The target is a Holliday junction resolvase from Branchiibius: MVELAFRAIGHPRPQGSKRHVGKGILVESSDVKTWRSTVVDAAVEALAGAEPFTGAVIVTARFSFCRPKSHYGTGRNQNRLRPSAPDYCTSRALGDADKLGRAVLDALTAARVYIDDSQVVRIIADKGWCDRSVREGASITVTPLEAADQRNIPIQVDGAA

The starting design is an 86-residue minibinder: MEEITLDASKMTVEEVLELLEKYGAVILVAPDGSTMTLRRKGDLIYEAVEKPDGSSTSRLVNPEKDMKLLERVLERFLEKARKLAQ

Computed backbone of the complex, before any changes:
């Protein structure tokens, strides 16, 4: 298999989300557990009984968030973006791109898309807004790498014009 | 390269694969609005399933190595479409 891709539907949650259960005790949020399980189920379905990738892979995860109502006007303007609405998903509530990616990598390991996340030599984690008519989710692609043309990473020295 | 759209509930795996070879791209539509697209890309086959809830899967497969996987996924989609049509 040369490439595997799938779209999981749900509100993406970052790894490491916690909630208080009293007396200063923190546990993993049920929301992140639910999201991770959704990604696992989607990945298992997408794999369809194929063997795990055993070599180096690139993982791309593109997260889609619906804009909150506060990004839009009121009344007659409820479907128009405010000029102050952000272009990028920078709210702390949406989570850090690396932690969103971490949750996906853990789900892919649990689904046995690959054996171990050390096989991931590149991760691309991208956050974006989606139209309210589209369901939130993550579009995930796993691409195995072929043999490298150059076995060592070249070191470039800046300063030449 | 042309493409052809088919009622998944009326197709067999063999018929779909013959039409894929002839037309290069096949779109199967199930009664629930789910679709399966098969498309030749050089020596490879692109296979995608899209569901009404917005979820999807796709893969790029080498038919010399992965034909059993492609046939299994195609058969499951056609069987689901036939059950939905009853």
């Amino acid at each position: 298999m040369v490439e595997l891709a799938f779209r999981a539907i749900g509100h993406p949650r970052p790894q490491g989300s916690k909630r208080h259960v009293g007396k200063g005790i923190l546990v993993e949020s049920s929301d992140v557990k639910t999201w991770r399980s959704t990604v696992v189920d989607a990945a298992v379905e997408a794999l369809a009984g194929a063997e795990p990738f055993t070599g180096a892979v690139i993982v791309t995860a593109r997260f889609s968030f619906c804009r909150p109502k506060s990004h839009y006007g009121t009344g007659r303007n409820q479907n128009r973006l405010r000029p102050s609405a952000p272009d990028y998903c920078t709210s702390r509530a949406l989570g850090d791109a690396d932690k969103l990616g971490r949750a996906v990598l853990d789900a892919l390991t649990a689904a046995r898309v690959y054996i171990d996340d050390s096989q991931v030599v590149r991760i691309i984690a991208d956050k974006g807004w989606c139209d309210r008519s589209v369901r939130e989710g993550a579009s995930i692609t796993v691409t195995p790498l072929e043999a490298a043309d150059q076995r060592n990473i070249p070191i470039q020295v800046d300063g030449a014009a | 390269m042309e493409e052809i759209t088919l009622d998944a509930s009326k197709m067999t795996v063999e018929e779909v694969l013959e039409l894929l070879e002839k037309y290069g791209a096949v779109i199967l539509v199930a009664p629930d609005g789910s679709t399966m697209t098969l498309r030749r890309k050089g020596d490879l086959i692109y296979e995608a399933v899209e569901k009404p809830d917005g979820s999807s899967t796709s893969r790029l497969v080498n038919p010399e190595k992965d034909m059993k996987l492609l046939e299994r996924v195609l058969e499951r989609f056609l069987e689901k479409a036939r059950k939905l049509a009853q």

The site covers the target's Met1 and the strand that follows it, a helix end at Glu45 to Leu47, the loop from Ala48 to Ala50, and Arg135 and Ser139. The binder's fifth strand pairs with that target strand through backbone hydrogen bonds at Ser56, Ser58 and Leu60, while its second helix rests against the Ala48 loop. All structures and outcomes here are computed by a structural model, and none has been measured. Each step edits the parent sequence, meaning the best design so far, and is compared with it.

Does Lys51Glu/Leu60Glu leave predicted binding unchanged? No, it falls sharply, and the model finds no reliable pose. In the parent sequence, Lys51 on the binder's fourth strand forms a salt bridge with target Glu45, and Leu60 packs against target Val2. The edits would turn the first pairing into a repulsion and put a charge in the second, a hydrophobic contact. Either could explain the loss.

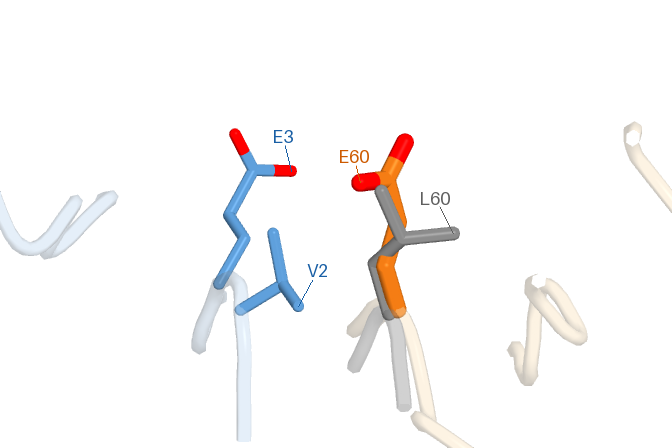
Leu60Glu is laid onto the parent pose by target Val2 and Glu3, with the old side chain gray, the new one orange and the target blue. Here and below, any dashes link polar atoms that lie close in one sampled model; a bond that most other predictions lack is treated as absent in the text.

Assume Leu60Ile/Leu69Tyr were introduced. Is binding predicted to drop? Yes, it is. Ile60 keeps the strand pairing and adds packing on target Glu3. On the binder's second helix, Tyr69 keeps leucine's contacts with target Ala48 and Ala50, reaches Met1 and hydrogen bonds to the Leu47 backbone. Binder Thr57, however, loses target Phe6. The bulky ring may shift the fit, though the two edits cannot be separated.

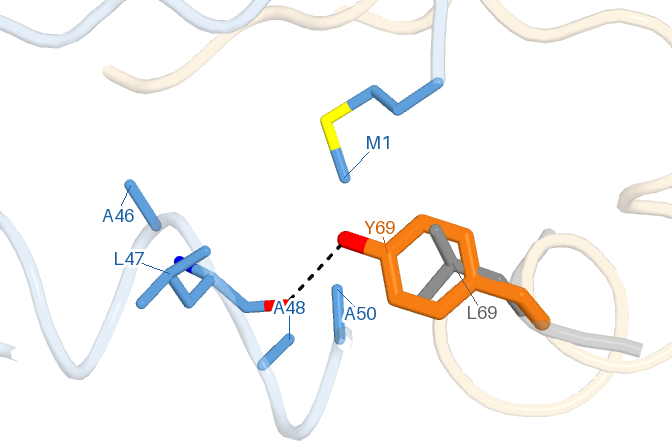
Leu69Tyr is shown near target Met1, Leu47, Ala48 and Ala50, with the old binder laid onto the new pose.

Would ordering Ser56Ala/Arg76Pro be expected to give me a better binder? No, the prediction is a much worse one, with no dependable pose. Ser56 bonds to target Arg7 through its backbone, which alanine could also do, and Arg76 only grazes target Ala48. The contacts say little here, but proline may well distort the binder's second helix.

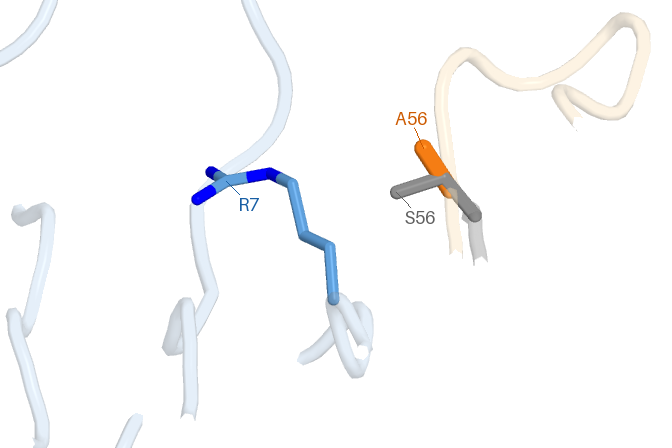
Ser56Ala is laid onto the parent pose beside target Arg7.

Would Arg59Asn disrupt binding in the model? Yes, severely, leaving no clear pose. Arg59, on the binder's pairing strand, packs against target Met1 and hydrogen bonds to the backbone of Ala46 at the helix end. Asparagine is polar too, but probably too short to do both jobs.

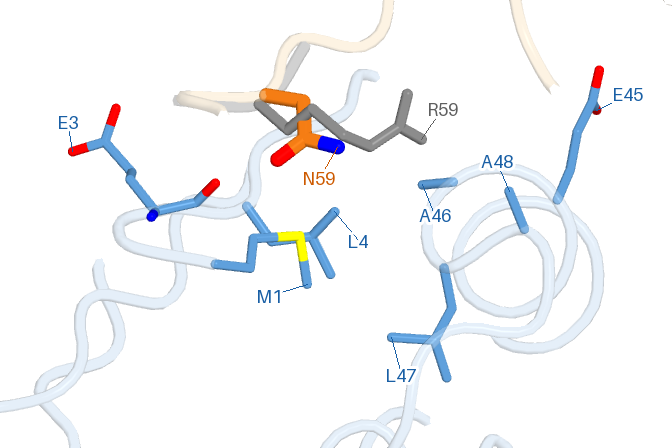
Arg59Asn is laid onto the parent pose near target Met1, Leu4 and Ala46.

Does Thr57Leu/Leu69Val bring about stronger predicted binding than that of the parent sequence? No, binding weakens greatly and the model cannot place the binder reliably. Thr57 sits on the pairing strand against target Phe6 and Ala46, where leucine may be too long. Valine at 69 may fall short of target Ala48 and Ala50. Neither edit can be singled out.

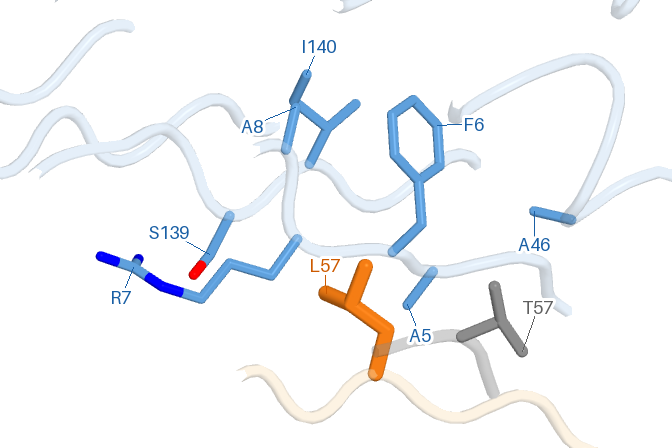
Thr57Leu is laid onto the parent pose near target Phe6 and Ala46.

Is the Leu69Ile variant predicted to be a stronger binder than the parent sequence? No, it is about equivalent and is not kept. Isoleucine still packs on target Ala50 but gives up Ala48. A hydrophobic side chain of the same size seems adequate against this loop.

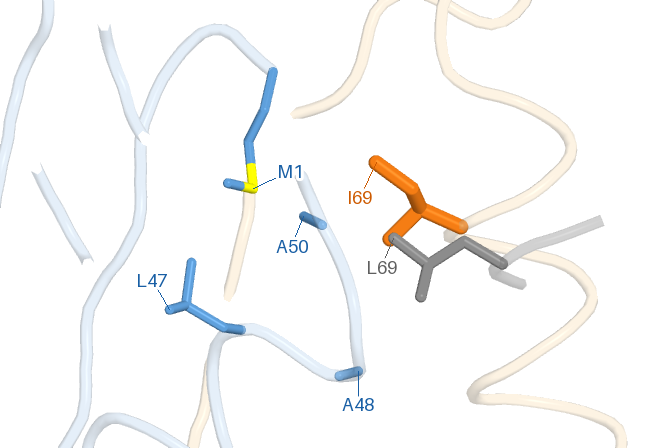
Leu69Ile is shown near target Met1, Ala48 and Ala50.

Does Ser56Arg leave computed binding unchanged? No, it goes down steeply, and no convincing pose emerges. Binder position 56 is held opposite target Arg7 by backbone hydrogen bonding. A second arginine there would bring two positive charges together, a plausible cause of the loss.

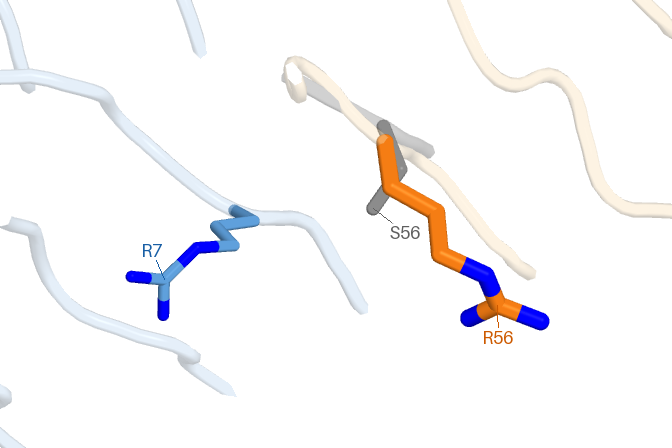
Ser56Arg is laid onto the parent pose beside target Arg7.

Assume Asp53Thr/Leu60Ala were introduced. Is binding predicted to drop? Yes, by a wide margin. The backbone of Asp53, in a binder loop, hydrogen bonds to target Arg135, whereas Thr53 only brushes Arg135 and Ile9. Ala60 keeps the backbone bonds to target Val2 and Glu3 but no longer packs on Val2. Both losses may count, and the remaining strand pairing does not make up for them.

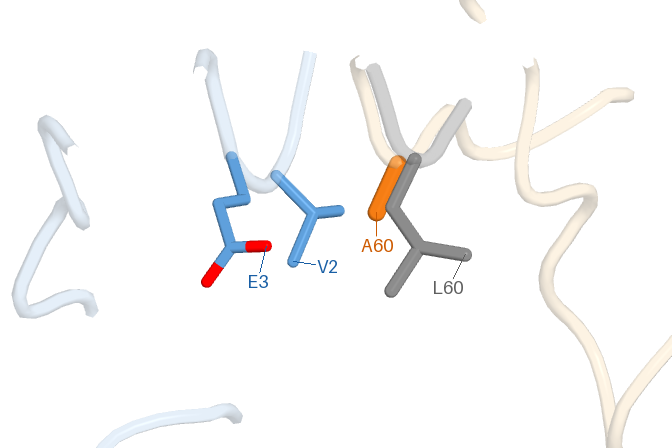
Leu60Ala is shown beside target Val2 and Glu3.

Would ordering Gly54Leu/Arg59Val be expected to give me a better binder? No, a far worse one, which the model cannot dock with confidence. Gly54 begins the pairing strand, just within reach of target Arg7 and Ile9, and leucine may strain the turn leading into it. Valine at 59 has no side-chain donor to replace arginine's bond to target Ala46.

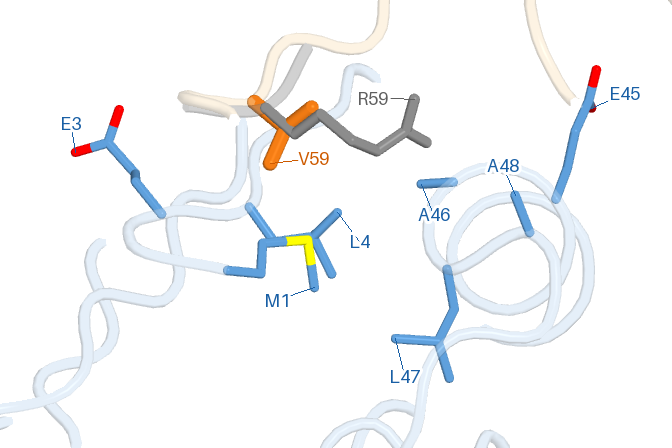
Arg59Val is laid onto the parent pose near target Met1, Leu4 and Ala46.

Would Val61Leu disrupt binding in the model? No, it enhances it, and the variant becomes the parent sequence. Val61, on the binder's pairing strand, hardly reaches target Met1, while leucine packs against it. One more carbon probably closes the gap between two hydrophobic side chains.

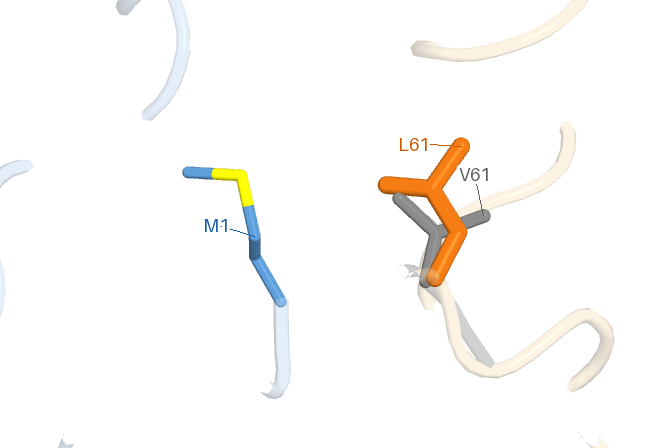
Val61Leu is shown beside target Met1.

Does Gly54Met/Arg59Val bring about stronger predicted binding than that of the parent sequence? No, binding is much weaker and the pose becomes uncertain. Binder Arg59 now bonds to the backbones of both target Glu45 and Ala46, which a valine side chain cannot do. Flexible methionine at 54 does not rescue the pair as leucine's substitute, so valine is suspect, although losing glycine may also hurt.

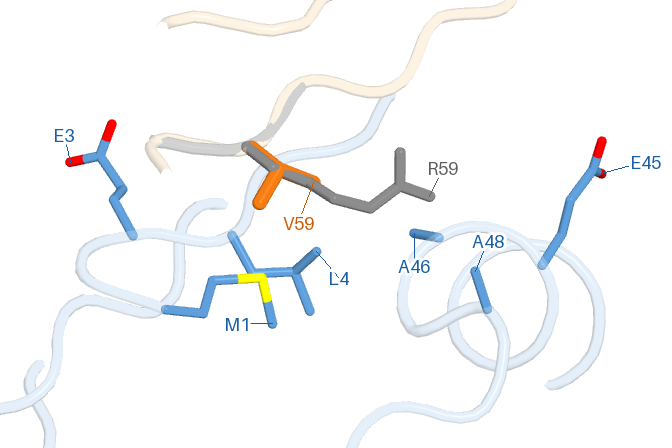
Arg59Val is laid onto the parent pose near target Met1, Glu45 and Ala46.

Is the Asp66Phe variant predicted to be a stronger binder than the parent sequence? No, weaker. Asp66, on the binder's second helix, packs on target Met1 and hydrogen bonds to its backbone. Phenylalanine keeps only the packing, and a new contact between binder Arg59 and target Leu4 does not compensate. The start of the target chain seems to prefer a polar partner here.

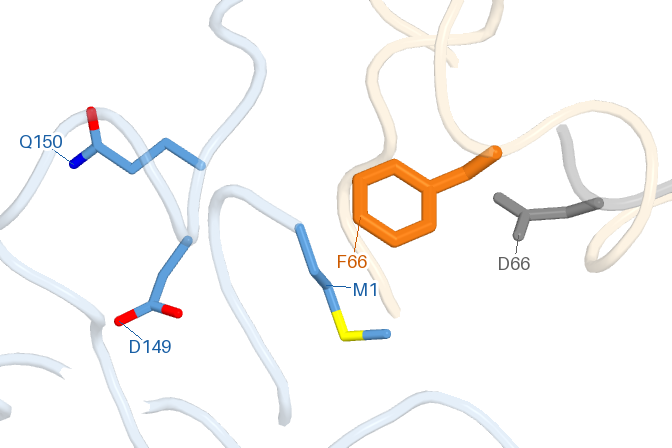
Asp66Phe is shown near target Met1, Asp149 and Gln150.

Does Ser56Asp/Asp66Arg leave modelled binding unchanged? No, it plunges, with no trustworthy pose. Aspartate at 56 might attract target Arg7, but it is a poor strand former and could loosen the backbone pairing. Arginine at 66 removes the acidic group that bonds to target Met1. Their shares of the loss are unknown.

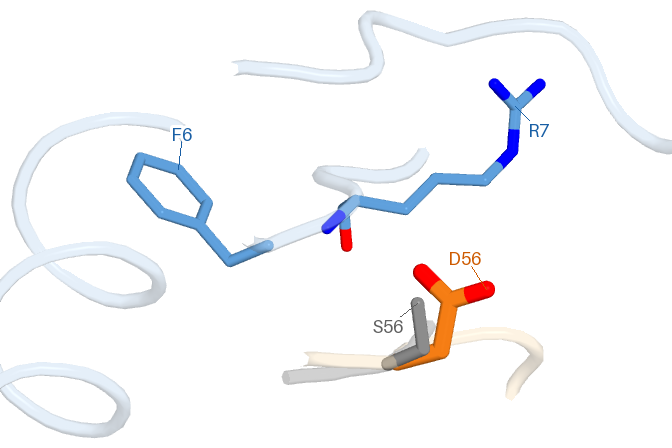
Ser56Asp is laid onto the parent pose near target Phe6 and Arg7.

Assume Ser56Trp/Pro63Ala were introduced. Is binding predicted to drop? No, it is predicted to rise, and both edits join the parent sequence. Trp56 keeps serine's backbone bond to target Arg7 and adds packing on Ala5, Phe6, Arg7 and Ser139. Meanwhile binder Leu44 loses its packing on target Val2, and Thr57 loses Phe6. Position 63, in a binder loop, has no lasting target contact with either residue. The broad, uncharged ring is the likelier source of the gain, though it is not tested alone.

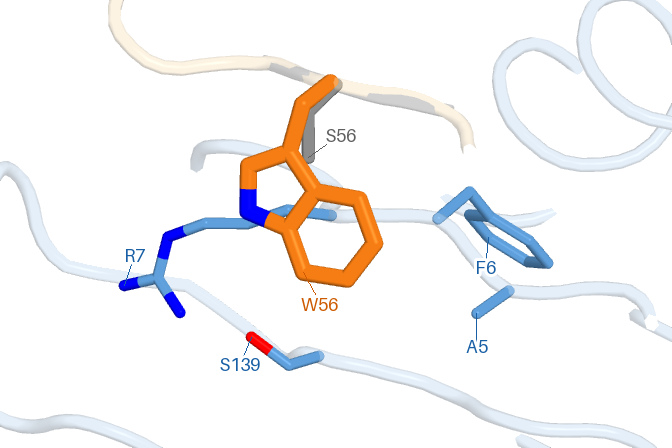
Ser56Trp is shown with target Ala5, Phe6, Arg7 and Ser139.

Would ordering Arg59Tyr/Arg76Lys be expected to give me a better binder? No, a much worse one, without a settled pose. Lysine keeps the charge at a position that scarcely meets target Ala48, so suspicion falls on 59. A rigid tyrosine probably cannot copy the way arginine lies along target Met1 and reaches the Ala46 backbone.

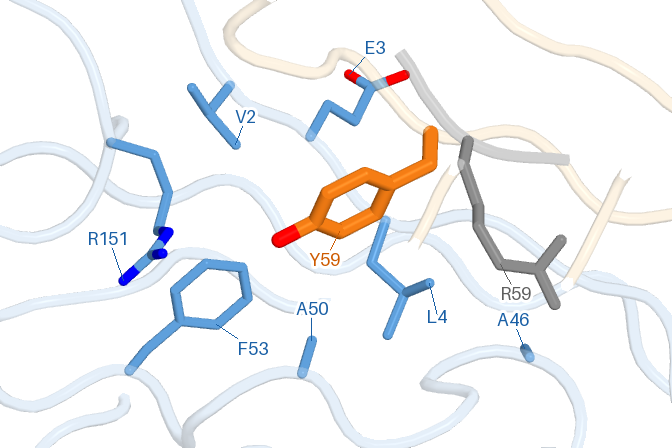
Arg59Tyr is shown near target Glu3, Leu4, Ala46 and Ala50.

Would Leu60Met disrupt binding in the model? No, binding looks essentially undisturbed, and the parent sequence keeps leucine. Methionine makes the same backbone bonds and packing contacts with target Val2 and Glu3, and binder Thr57 regains target Phe6. Either hydrophobic side chain appears long enough to cover this spot.

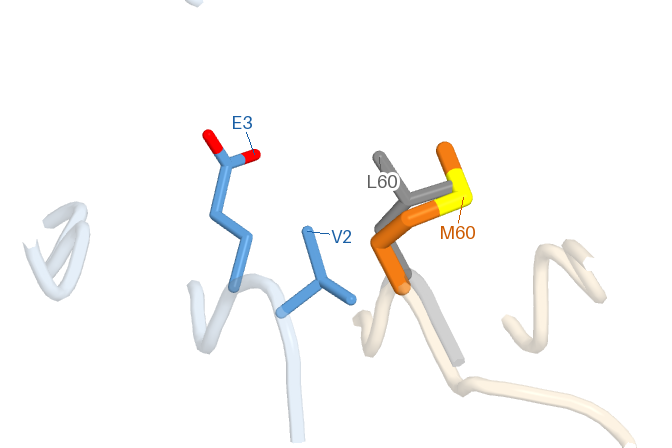
Leu60Met is shown beside target Val2 and Glu3.

Does Leu44Lys/Thr57Val bring about stronger predicted binding than that of the parent sequence? Yes, stronger binding results, and both edits are carried forward. On the binder's fourth strand, Lys44 packs on target Val2, which Leu44 now only skims, presumably using its long hydrocarbon stem. Val57 packs on target Ala46 as threonine does, with a similar shape but a methyl in place of the hydroxyl. That may better suit a nonpolar neighbor, but either edit could supply the gain.

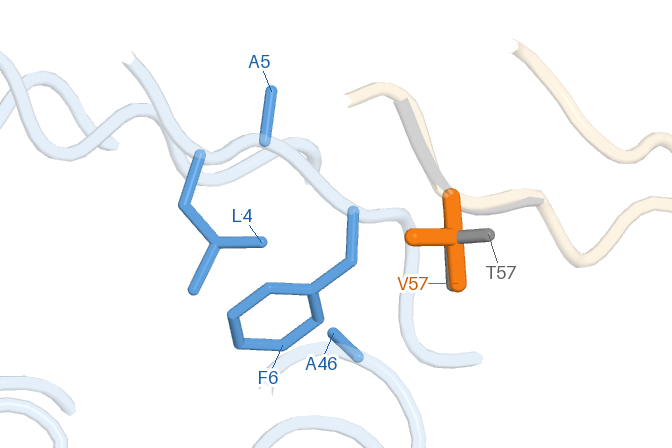
Thr57Val is shown near target Leu4, Phe6 and Ala46.

Is the Lys44Ile/Arg76His variant predicted to be a stronger binder than the parent sequence? No, it is roughly equivalent and is not adopted. Ile44 makes only slight contact with target Val2, His76 loses arginine's faint touch on target Ala48, and binder Arg59 gains packing on target Leu4. This suggests that neither Lys44 nor Arg76 is essential.

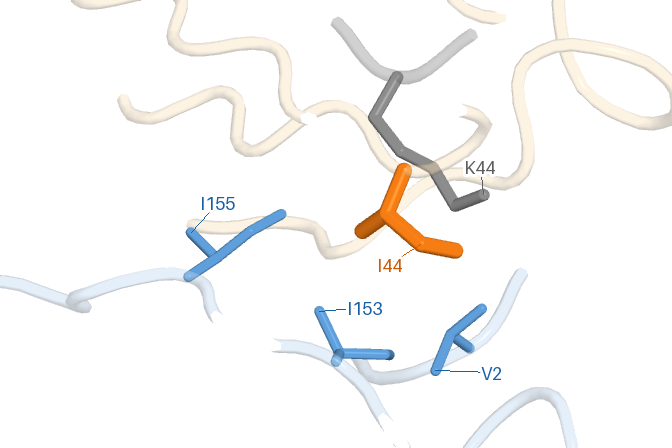
Lys44Ile is shown near target Val2, Ile153 and Ile155.

The best design overall carries Leu44Lys/Ser56Trp/Thr57Val/Val61Leu/Pro63Ala. It has a confidently modelled interface and is predicted to bind far better than the starting design: MEEITLDASKMTVEEVLELLEKYGAVILVAPDGSTMTLRRKGDKIYEAVEKPDGSWVSRLLNAEKDMKLLERVLERFLEKARKLAQ

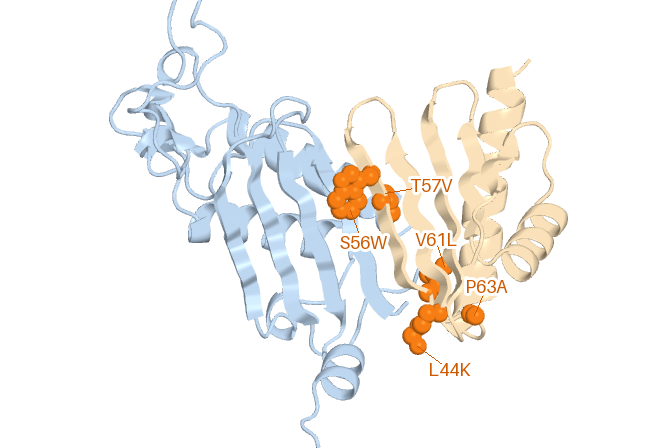
The final complex has the target in pale blue, the binder in pale orange and the side chains that differ from the start as orange spheres.

What does this target want from a binder? The predictions favor a strand that pairs with target Val2 to Arg7 through binder positions 56, 58 and 60, with well-fitted side chains along it. These are tryptophan at 56 over target Ala5 to Arg7 and Ser139, compact valine at 57 against Ala46, leucine or methionine at 60 against Val2, and leucine at 61 against Met1. They also favor keeping Arg59, since every variant that replaces it fares far worse.

Around that strand, the favored design keeps Lys51 opposite target Glu45, Asp66 bonded to the Met1 backbone, and Arg72 bonded to the Ala48 backbone, though Arg72 is never varied. Leucine or isoleucine suits 69, and positions 44 and 76 seem to allow some choice. The predictions argue against arginine at 56 and phenylalanine at 66. With less certainty, because these edits come in pairs, they also disfavor an acid at 51, 56 or 60, alanine at 60, bulk at 54, leucine at 57, tyrosine or valine at 69, and proline in the second helix.